Target, a putative phosphoglycolate phosphatase from Sutterellaceae bacteria: MTEHPNVYLFDLDGTLLDSAPDLAAAANHLREVRGLTPLPFETLRKTASSGARGLLGAAFGIHPDDPGYAEMVKEFLDYYEAHMAEHSHLFEGVPKMIDNIKAQGASWGIITNKHARFVHPLIKFHKLEPAVVVCGDTLKVSKPNPEPILFALKSIDAKASEAIYAGDDKRDIDAANEANVFSVAVKWGYLGSPQPVELWGADLIVHNPSEILEIKLTK

Starting design, an 86-residue minibinder: SLTVKELVEKLTKIITENKDKISKEDFDKLIELLKEALDIYETDKDGAGRVMKETSEIGKRLKEVLSVDTMIEINKLYNKIWLEVV

Backbone model:
């Protein structure tokens, strides 16, 4: 028998939250204080799934092994923390999707590589009420390791067979597949990977949040 | 719904019940941080955020010595406290 999922698990950035505007603004702030011209948003947006590393690589050509990288990351993250809710917004259709998940009597949660210092204020600002939150610093490992997904399921006493995990990065699909959770690639996000999304090995590819509500699982 | 004080008290109890598994340095610092959070959360949002970040750094080490079930309970309380202090 096929039924709606009992548990809907999501990545945050690029899946529920369009956070790239504020990440790009932080990168461009660091350029402006150094007398450099801001980069186009679309250039920076493509790197948002990689966080500070991706943004600073695009903005300055600086990488983790370069002198001054750690200091620049700190400057970037401190600015982002102070401004992270200024332009960020939930993707179109996400609020309605969450309302319908709750109306089905299902649980939903967030599993993100983003650190708690950013995640919790954003959850509060956007009035999100997930049943479980796993941040990049909650466990000693993060996605693509399946452990964050398994931890979330155990936290809410749920089976992998009754859950989905949706994300916009190949790491999300790899984590879900390894956890034996129905994997969903969302095309409205940042699509973090050199490979086309069709090659990530997701169980389903969706184009908008309303398609999440159409998923049926064999139980 | 539990108050911040009640949430911190519940978290402190769980940490204390597991103190033999936690290094003395981490245990003492956690207790200090939780008391500080109660003292400042209504009047110093930036300070409360700092305290929660420091607590999270110690939490990384707790993941190596505490059971998954204990860490689930800690994570639930930690997330609720964080949402109240930001």
């Amino acid at each position: 028998m096929t039924e709606h999922p009992n548990v809907y698990l999501f990545d945050l950035d690029g899946t529920l939250l369009d956070s790239a505007p504020d990440l790009a603004a932080a990168a461009n702030h660091l350029r402006e204080v150094r007398g450099l011209t801001p980069l186009p948003f679309e250039t920076l947006r493509k790197t948002a799934s990689s966080g500070a590393r991706g943004l600073l690589g695009a903005a300055f050509g600086i990488h983790p092994d370069d002198p001054g990288y750690a200091e620049m990351v700190k400057e970037f993250l401190d600015y982002y923390e102070a401004h992270m809710a200024e332009h960020s917004h939930l993707f179109e259709g996400v609020p309605k999707m969450i309302d319908n998940i709750k109306a089905q009597g299902a649980s939903w949660g967030i599993i993100t590589n983003k650190h708690a210092r950013f995640v919790h204020p954003l959850i509060k600002f956007h009035k999100l009420e997930p049943a479980v939150v796993v941040c990049g610093d909650t466990l000693k490992v993060s996605k693509p390791n399946p452990e964050p997904i398994l931890f979330a399921l155990k936290s809410i006493d749920a089976k992998a067979s009754e859950a989905i995990y949706a994300g916009d990065d190949k790491r999300d699909i790899d984590a879900a597949n390894e956890a034996n959770v129905f994997s969903v690639a969302v095309k409205w996000g940042y699509l973090g990977s050199p490979q086309p999304v069709e090659l990530w090995g997701a169980d389903l590819i969706v184009h908008n949040p309303s398609e999440i509500l159409e998923i049926k699982l064999t139980k | 719904s539990l108050t911040v004080k009640e949430l911190v008290e519940k978290l402190t109890k769980i940490i204390t019940e597991n103190k033999d598994k936690i290094s003395k340095e981490d245990f003492d610092k956690l207790i200090e941080l939780l008391k500080e959070a109660l003292d400042i959360y209504e009047t110093d949002k930036d300070g409360a955020g700092r305290v929660m970040k420091e607590t999270s750094e110690i939490g990384k080490r707790l993941k190596e010595v505490l059971s998954v079930d204990t860490m689930i309970e800690i994570n639930k309380l930690y997330n609720k406290i964080w949402l109240e202090v930001v």

The site on the target comprises a helical stretch from A116 to K124, the strand residue V133, a loop from D137 to K140, and a helical patch of F151, K154 and S155. Binder helix 3 mainly faces the loop, while helix 4 covers the rest. All structures and effects on binding described here are computed predictions, not laboratory measurements. Mutations are always in the binder, and each candidate is built on and compared with the current lead, initially the starting design.

Candidate 1 is K60Q, in helix 3, where the lysine rests against target D137. Note: K60Q is expected to leave the complex about as strong as before. The glutamine keeps that contact and adds a hydrogen bond to the D137 backbone. Elsewhere, binder K76 gains packing against target S155, and binder L83 loses it against target H120. The new bond may only repay the cost of displacing water. The starting design remains the lead.

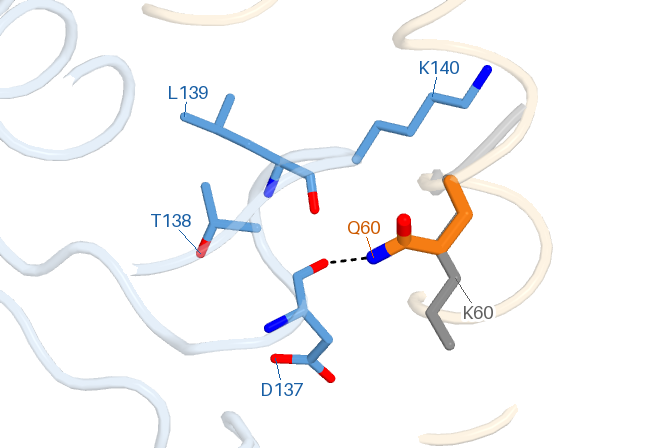
K60Q near target D137 to K140, with the old side chain gray, the new one orange and target residues blue. The close-ups each come from a single predicted structure, whose polar contacts are dashed; the discussion ignores those that don't recur across predictions.

Candidate 2 combines N75D and W82Y in helix 4. N75 hydrogen-bonds to the backbone of target V133 and touches target F151, while W82 lies against target A116, R117 and H120. In the prediction, this pair underperforms the current lead and is dropped. No reliable bound arrangement emerges. Aspartate cannot donate a hydrogen bond as asparagine does, and tyrosine covers less surface than tryptophan, so either could be responsible.

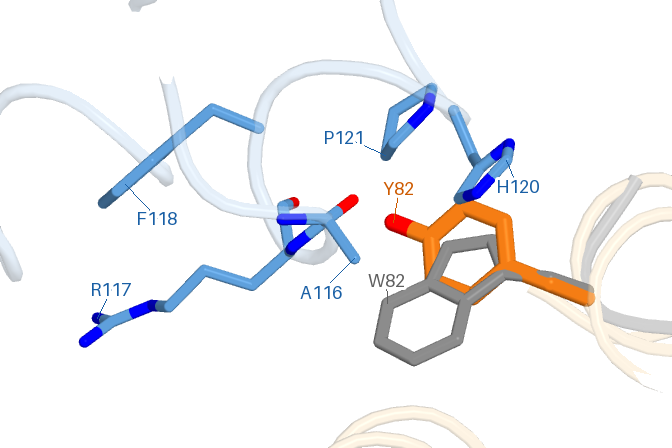
W82Y laid onto the earlier design's pose, near target A116, R117 and H120.

Candidate 3 is K63L, in helix 3, where the lysine contacts target L139. Adding K63L should make predicted binding tighter. The leucine touches the same residue, and probably suits it better because it offers a hydrophobic surface without bringing a charge along. This becomes the current lead.

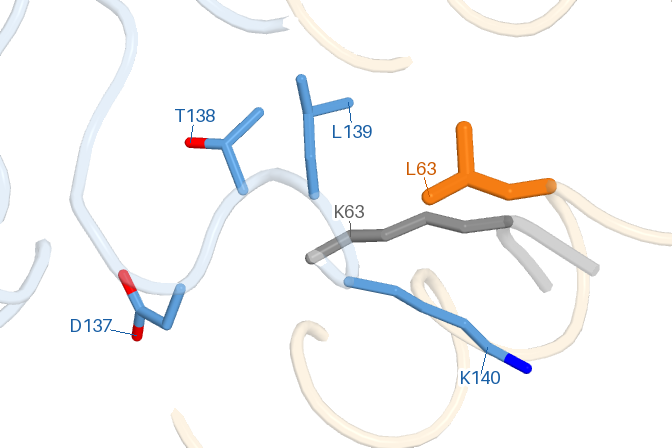
K63L beside target L139 and neighbouring loop residues.

Candidate 4 is L63R, replacing the leucine that sits against target L139. Once arginine is in place, the binder is modelled to bind far more loosely. Its placement on the target is too uncertain to read contacts, but a bulky charged group plausibly fits poorly at this nonpolar spot. L63 stays.

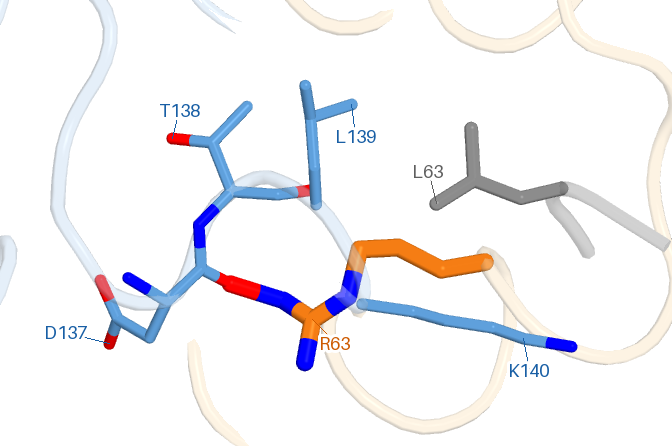
L63R with target D137, T138, L139 and K140.

Candidate 5 is K60H; in the current lead, K60 touches target D137 and K140. With K60H applied, predicted binding is roughly maintained. Histidine lies against target D137 and hydrogen-bonds to its backbone, but gives up the K140 contact, possibly an even trade. The mutation is not kept.

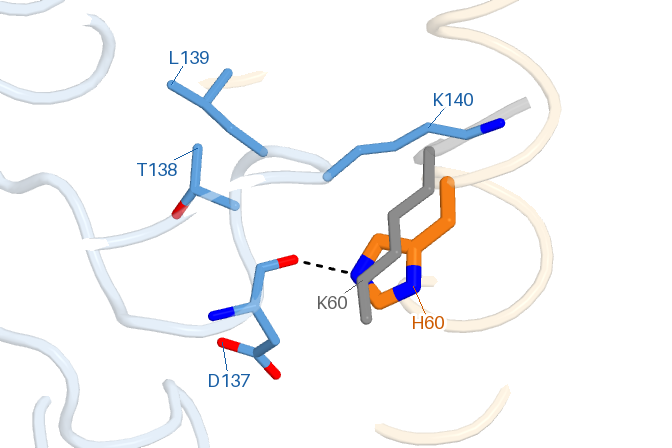
K60H beside the target loop from D137 to K140.

Candidate 6 pairs F27Y with K60Q. F27, in helix 2, has no consistent contact with the target, while K60 meets target D137 and K140. This variant's computed grip is about the same as before. Y27 likewise finds no lasting partner. Q60 trades the lysine's packing for a hydrogen bond to the target D137 backbone, and binder V86 gains a backbone hydrogen bond with target K124. These shifts seem to balance, and neither mutation is carried forward.

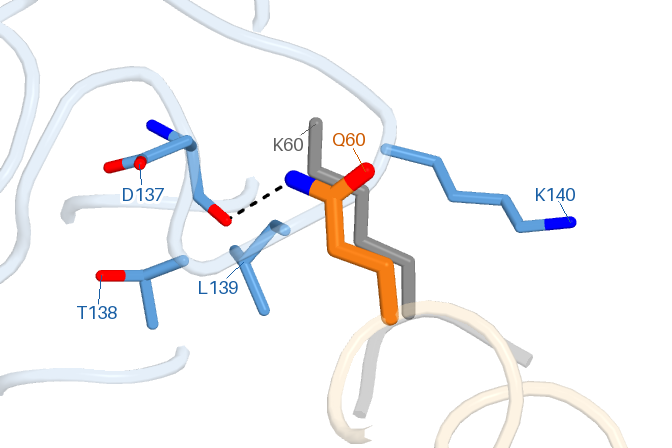
K60Q with target D137, T138, L139 and K140.

Candidate 7 is N79I, in helix 4. The asparagine rests on target H120 and hydrogen-bonds to both that residue and the backbone of target V133. Note: N79I is expected to weaken the complex greatly. The prediction settles on no dependable binding mode. An isoleucine side chain can form neither bond, so it probably leaves polar groups on the target covered but unpaired. N79 stays.

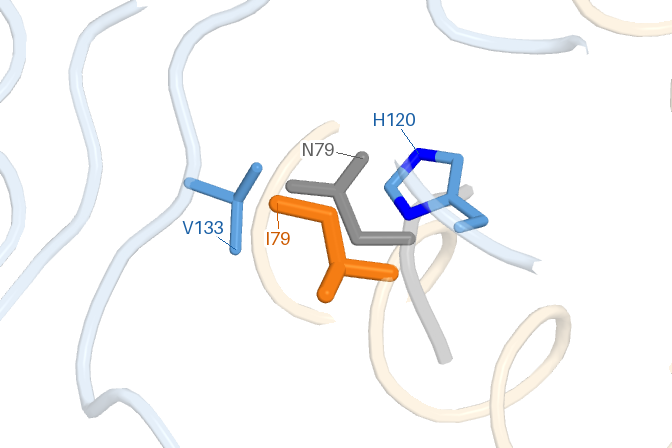
N79I with target H120 and V133.

Candidate 8 combines K60Q and L63F. Beforehand, K60 touches target D137 and K140, and L63 touches target L139. Set against the current lead, the pair is predicted to outperform it by a wide margin. Q60 hydrogen-bonds to the backbone of target D137 and L139 and lies against both, as well as K140. F63 keeps target L139 and also reaches target F151.

The ring plausibly bridges these hydrophobic residues while the glutamine secures the loop. K60Q made little difference earlier, but L63F is not tested alone, so the gain may need both. Both enter the current lead.

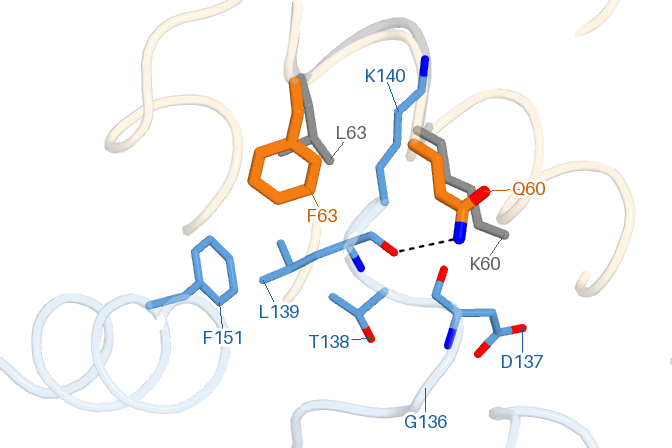
K60Q and L63F with the target loop from G136 to K140 and target F151.

Candidate 9 carries R61W in helix 3 and M71I in helix 4. R61 only grazes target K140, as M71 does target F151. Adding the pair should make modelled binding much weaker. W61 and I71 each make fuller contact with those same partners, while binder S56 loses its hydrogen bond to the target D137 backbone. The contacts do not clearly explain so large a drop, and neither mutation can be singled out. Both are discarded.

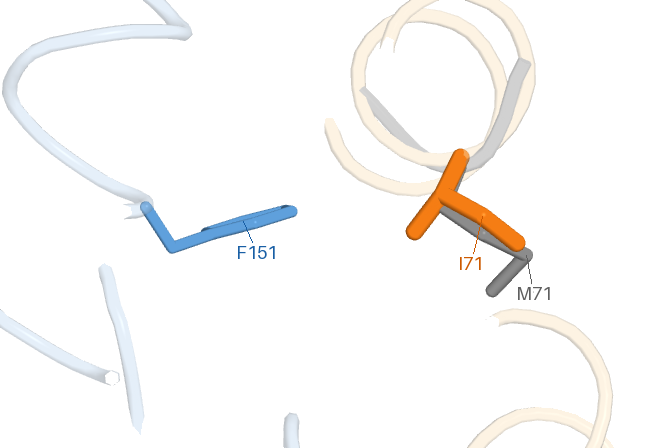
M71I beside target F151.

Candidate 10 is F63W, at the ring that spans target L139 and F151. Once tryptophan is substituted, the binder is predicted to hold the target far more loosely. W63 keeps both contacts and adds a hydrogen bond to the target T138 backbone, but binder Q60 loses touch with target K140. The larger ring may crowd the loop, at a cost the extra bond cannot cover. F63 stays.

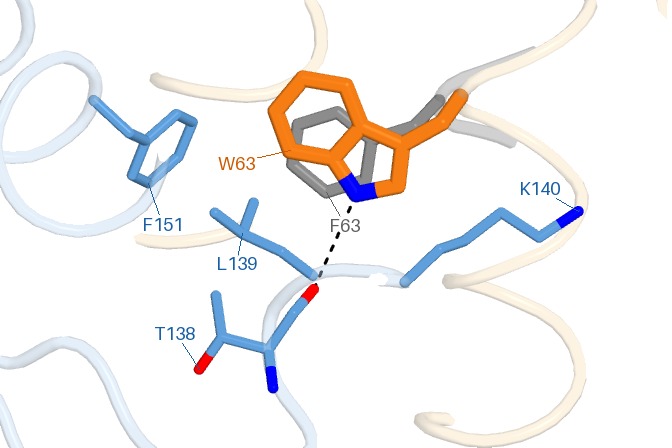
F63W among target T138, L139, K140 and F151.

Candidate 11 combines F63D and K76R. F63 contacts target L139 and F151, while K76, in helix 4, leans on target S155 and hydrogen-bonds to its backbone. With both applied, computed binding is sharply reduced. There is no trustworthy complex to inspect. A short, charged aspartate seems a poor partner for two hydrophobic residues, though K76R may also contribute. The current lead is unchanged.

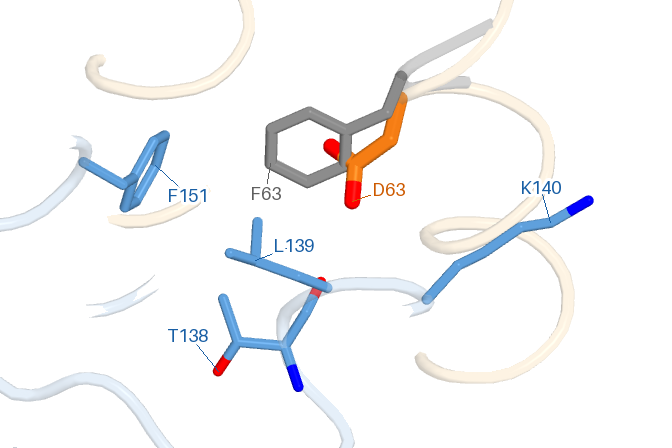
F63D laid onto the earlier design's pose, near target L139 and F151.

Candidate 12 is F63R alone, again replacing the ring between target L139 and F151. The variant's predicted grip is far looser than before. R63 touches target L139 but not F151, and binder Q60 no longer packs against L139. The ring thus appears to support the neighbouring glutamine's fit as well as making contacts of its own. F63 is retained.

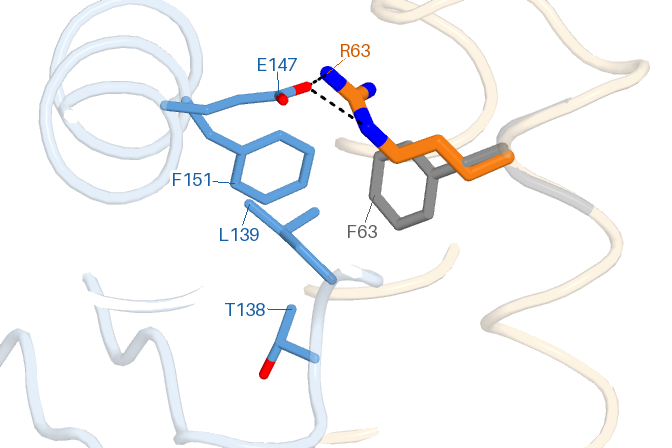
F63R among target T138, L139, E147 and F151.

Candidate 13 is Y78L, in helix 4, where the tyrosine just brushes target A116. Note: Y78L is expected to strengthen the complex. L78 has no persistent target contact, and binder S56 loses its hydrogen bond to the target D137 backbone, so the contacts do not account for the gain. Leucine's preference for helices may help steady helix 4. Y78L joins the current lead.

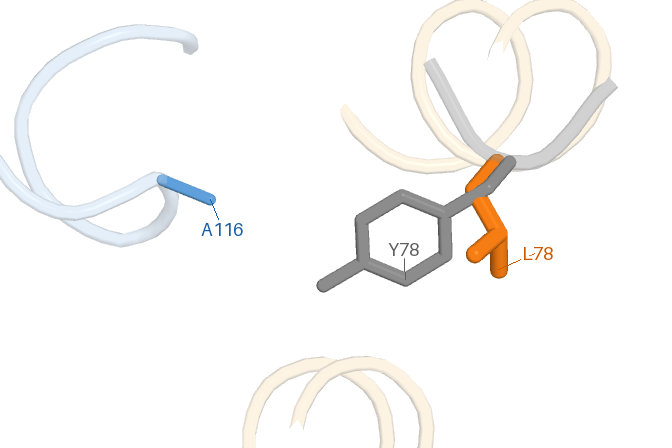
Y78L near target A116.

Candidate 14 is D44G, at a binder loop residue that makes no regular contact with the target. Its computed standing is far above the current lead's. G44 does not engage the target either, but the interface shifts. Binder M52 now lies against target R117 and H120, binder S56 hydrogen-bonds to target D137, and binder W82 leaves target A116 and R117. Glycine allows backbone angles that other residues disfavor, so it may relax the loop and let the helices seat differently. This becomes the current lead.

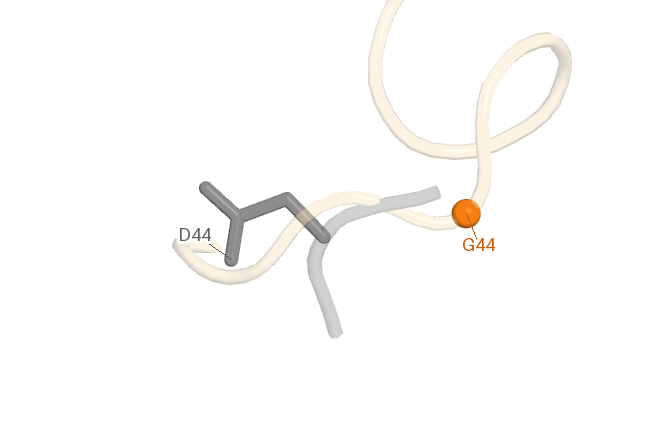
D44G with the old binder laid onto the new pose and no target residue close enough to draw.

Candidate 15 is V68E, in helix 4, where the valine touches target K154. Adding V68E should make little difference to predicted binding. E68 contacts target F151 and K154 and forms a salt bridge with the latter. Binder D69 already pairs with that lysine, so a second acid may add little. V68 stays.

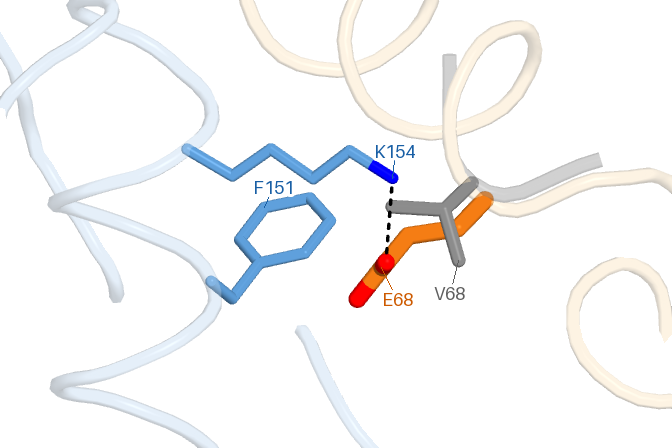
V68E with target F151 and K154.

The best design overall is candidate 14, which carries D44G, K60Q, K63F and Y78L relative to the start. It is predicted to bind far better than the starting design, with a confidently modelled interface.

Final sequence: SLTVKELVEKLTKIITENKDKISKEDFDKLIELLKEALDIYETGKDGAGRVMKETSEIGQRLFEVLSVDTMIEINKLLNKIWLEVV

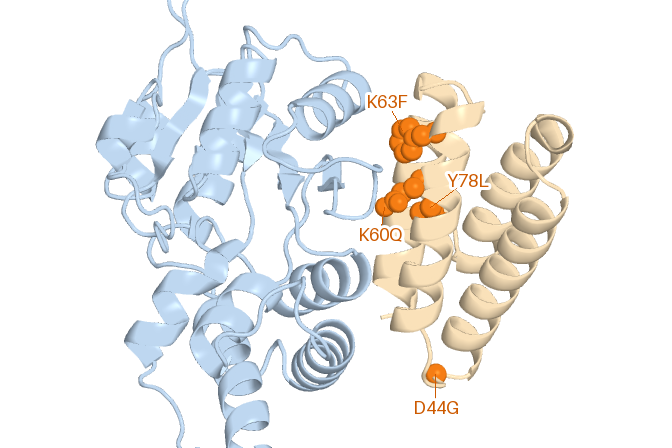
The final complex, with the target pale blue, the binder pale orange and side chains that differ from the start shown as orange spheres.

Against this target, the predictions favor a hydrophobic side chain at binder position 63, best of all phenylalanine spanning target L139 and F151, together with Q60 bonding to the target loop's backbone. They also favor keeping the small amides N79 and, less certainly, N75 against the target V133 backbone. Around these, binder I72 covers target F151, binder M52, W82, L83 and V86 gather around target H120, and binder E64 and D69 pair with target K140 and K154 respectively, though most of these positions were not varied. Outside the direct contacts, glycine at binder position 44 and leucine at 78 are preferred.

The predictions disfavor a charge or tryptophan at binder position 63, isoleucine at 79, and the pairs N75D with W82Y and R61W with M71I. An extra hydrogen bond or salt bridge does not by itself ensure tighter predicted binding.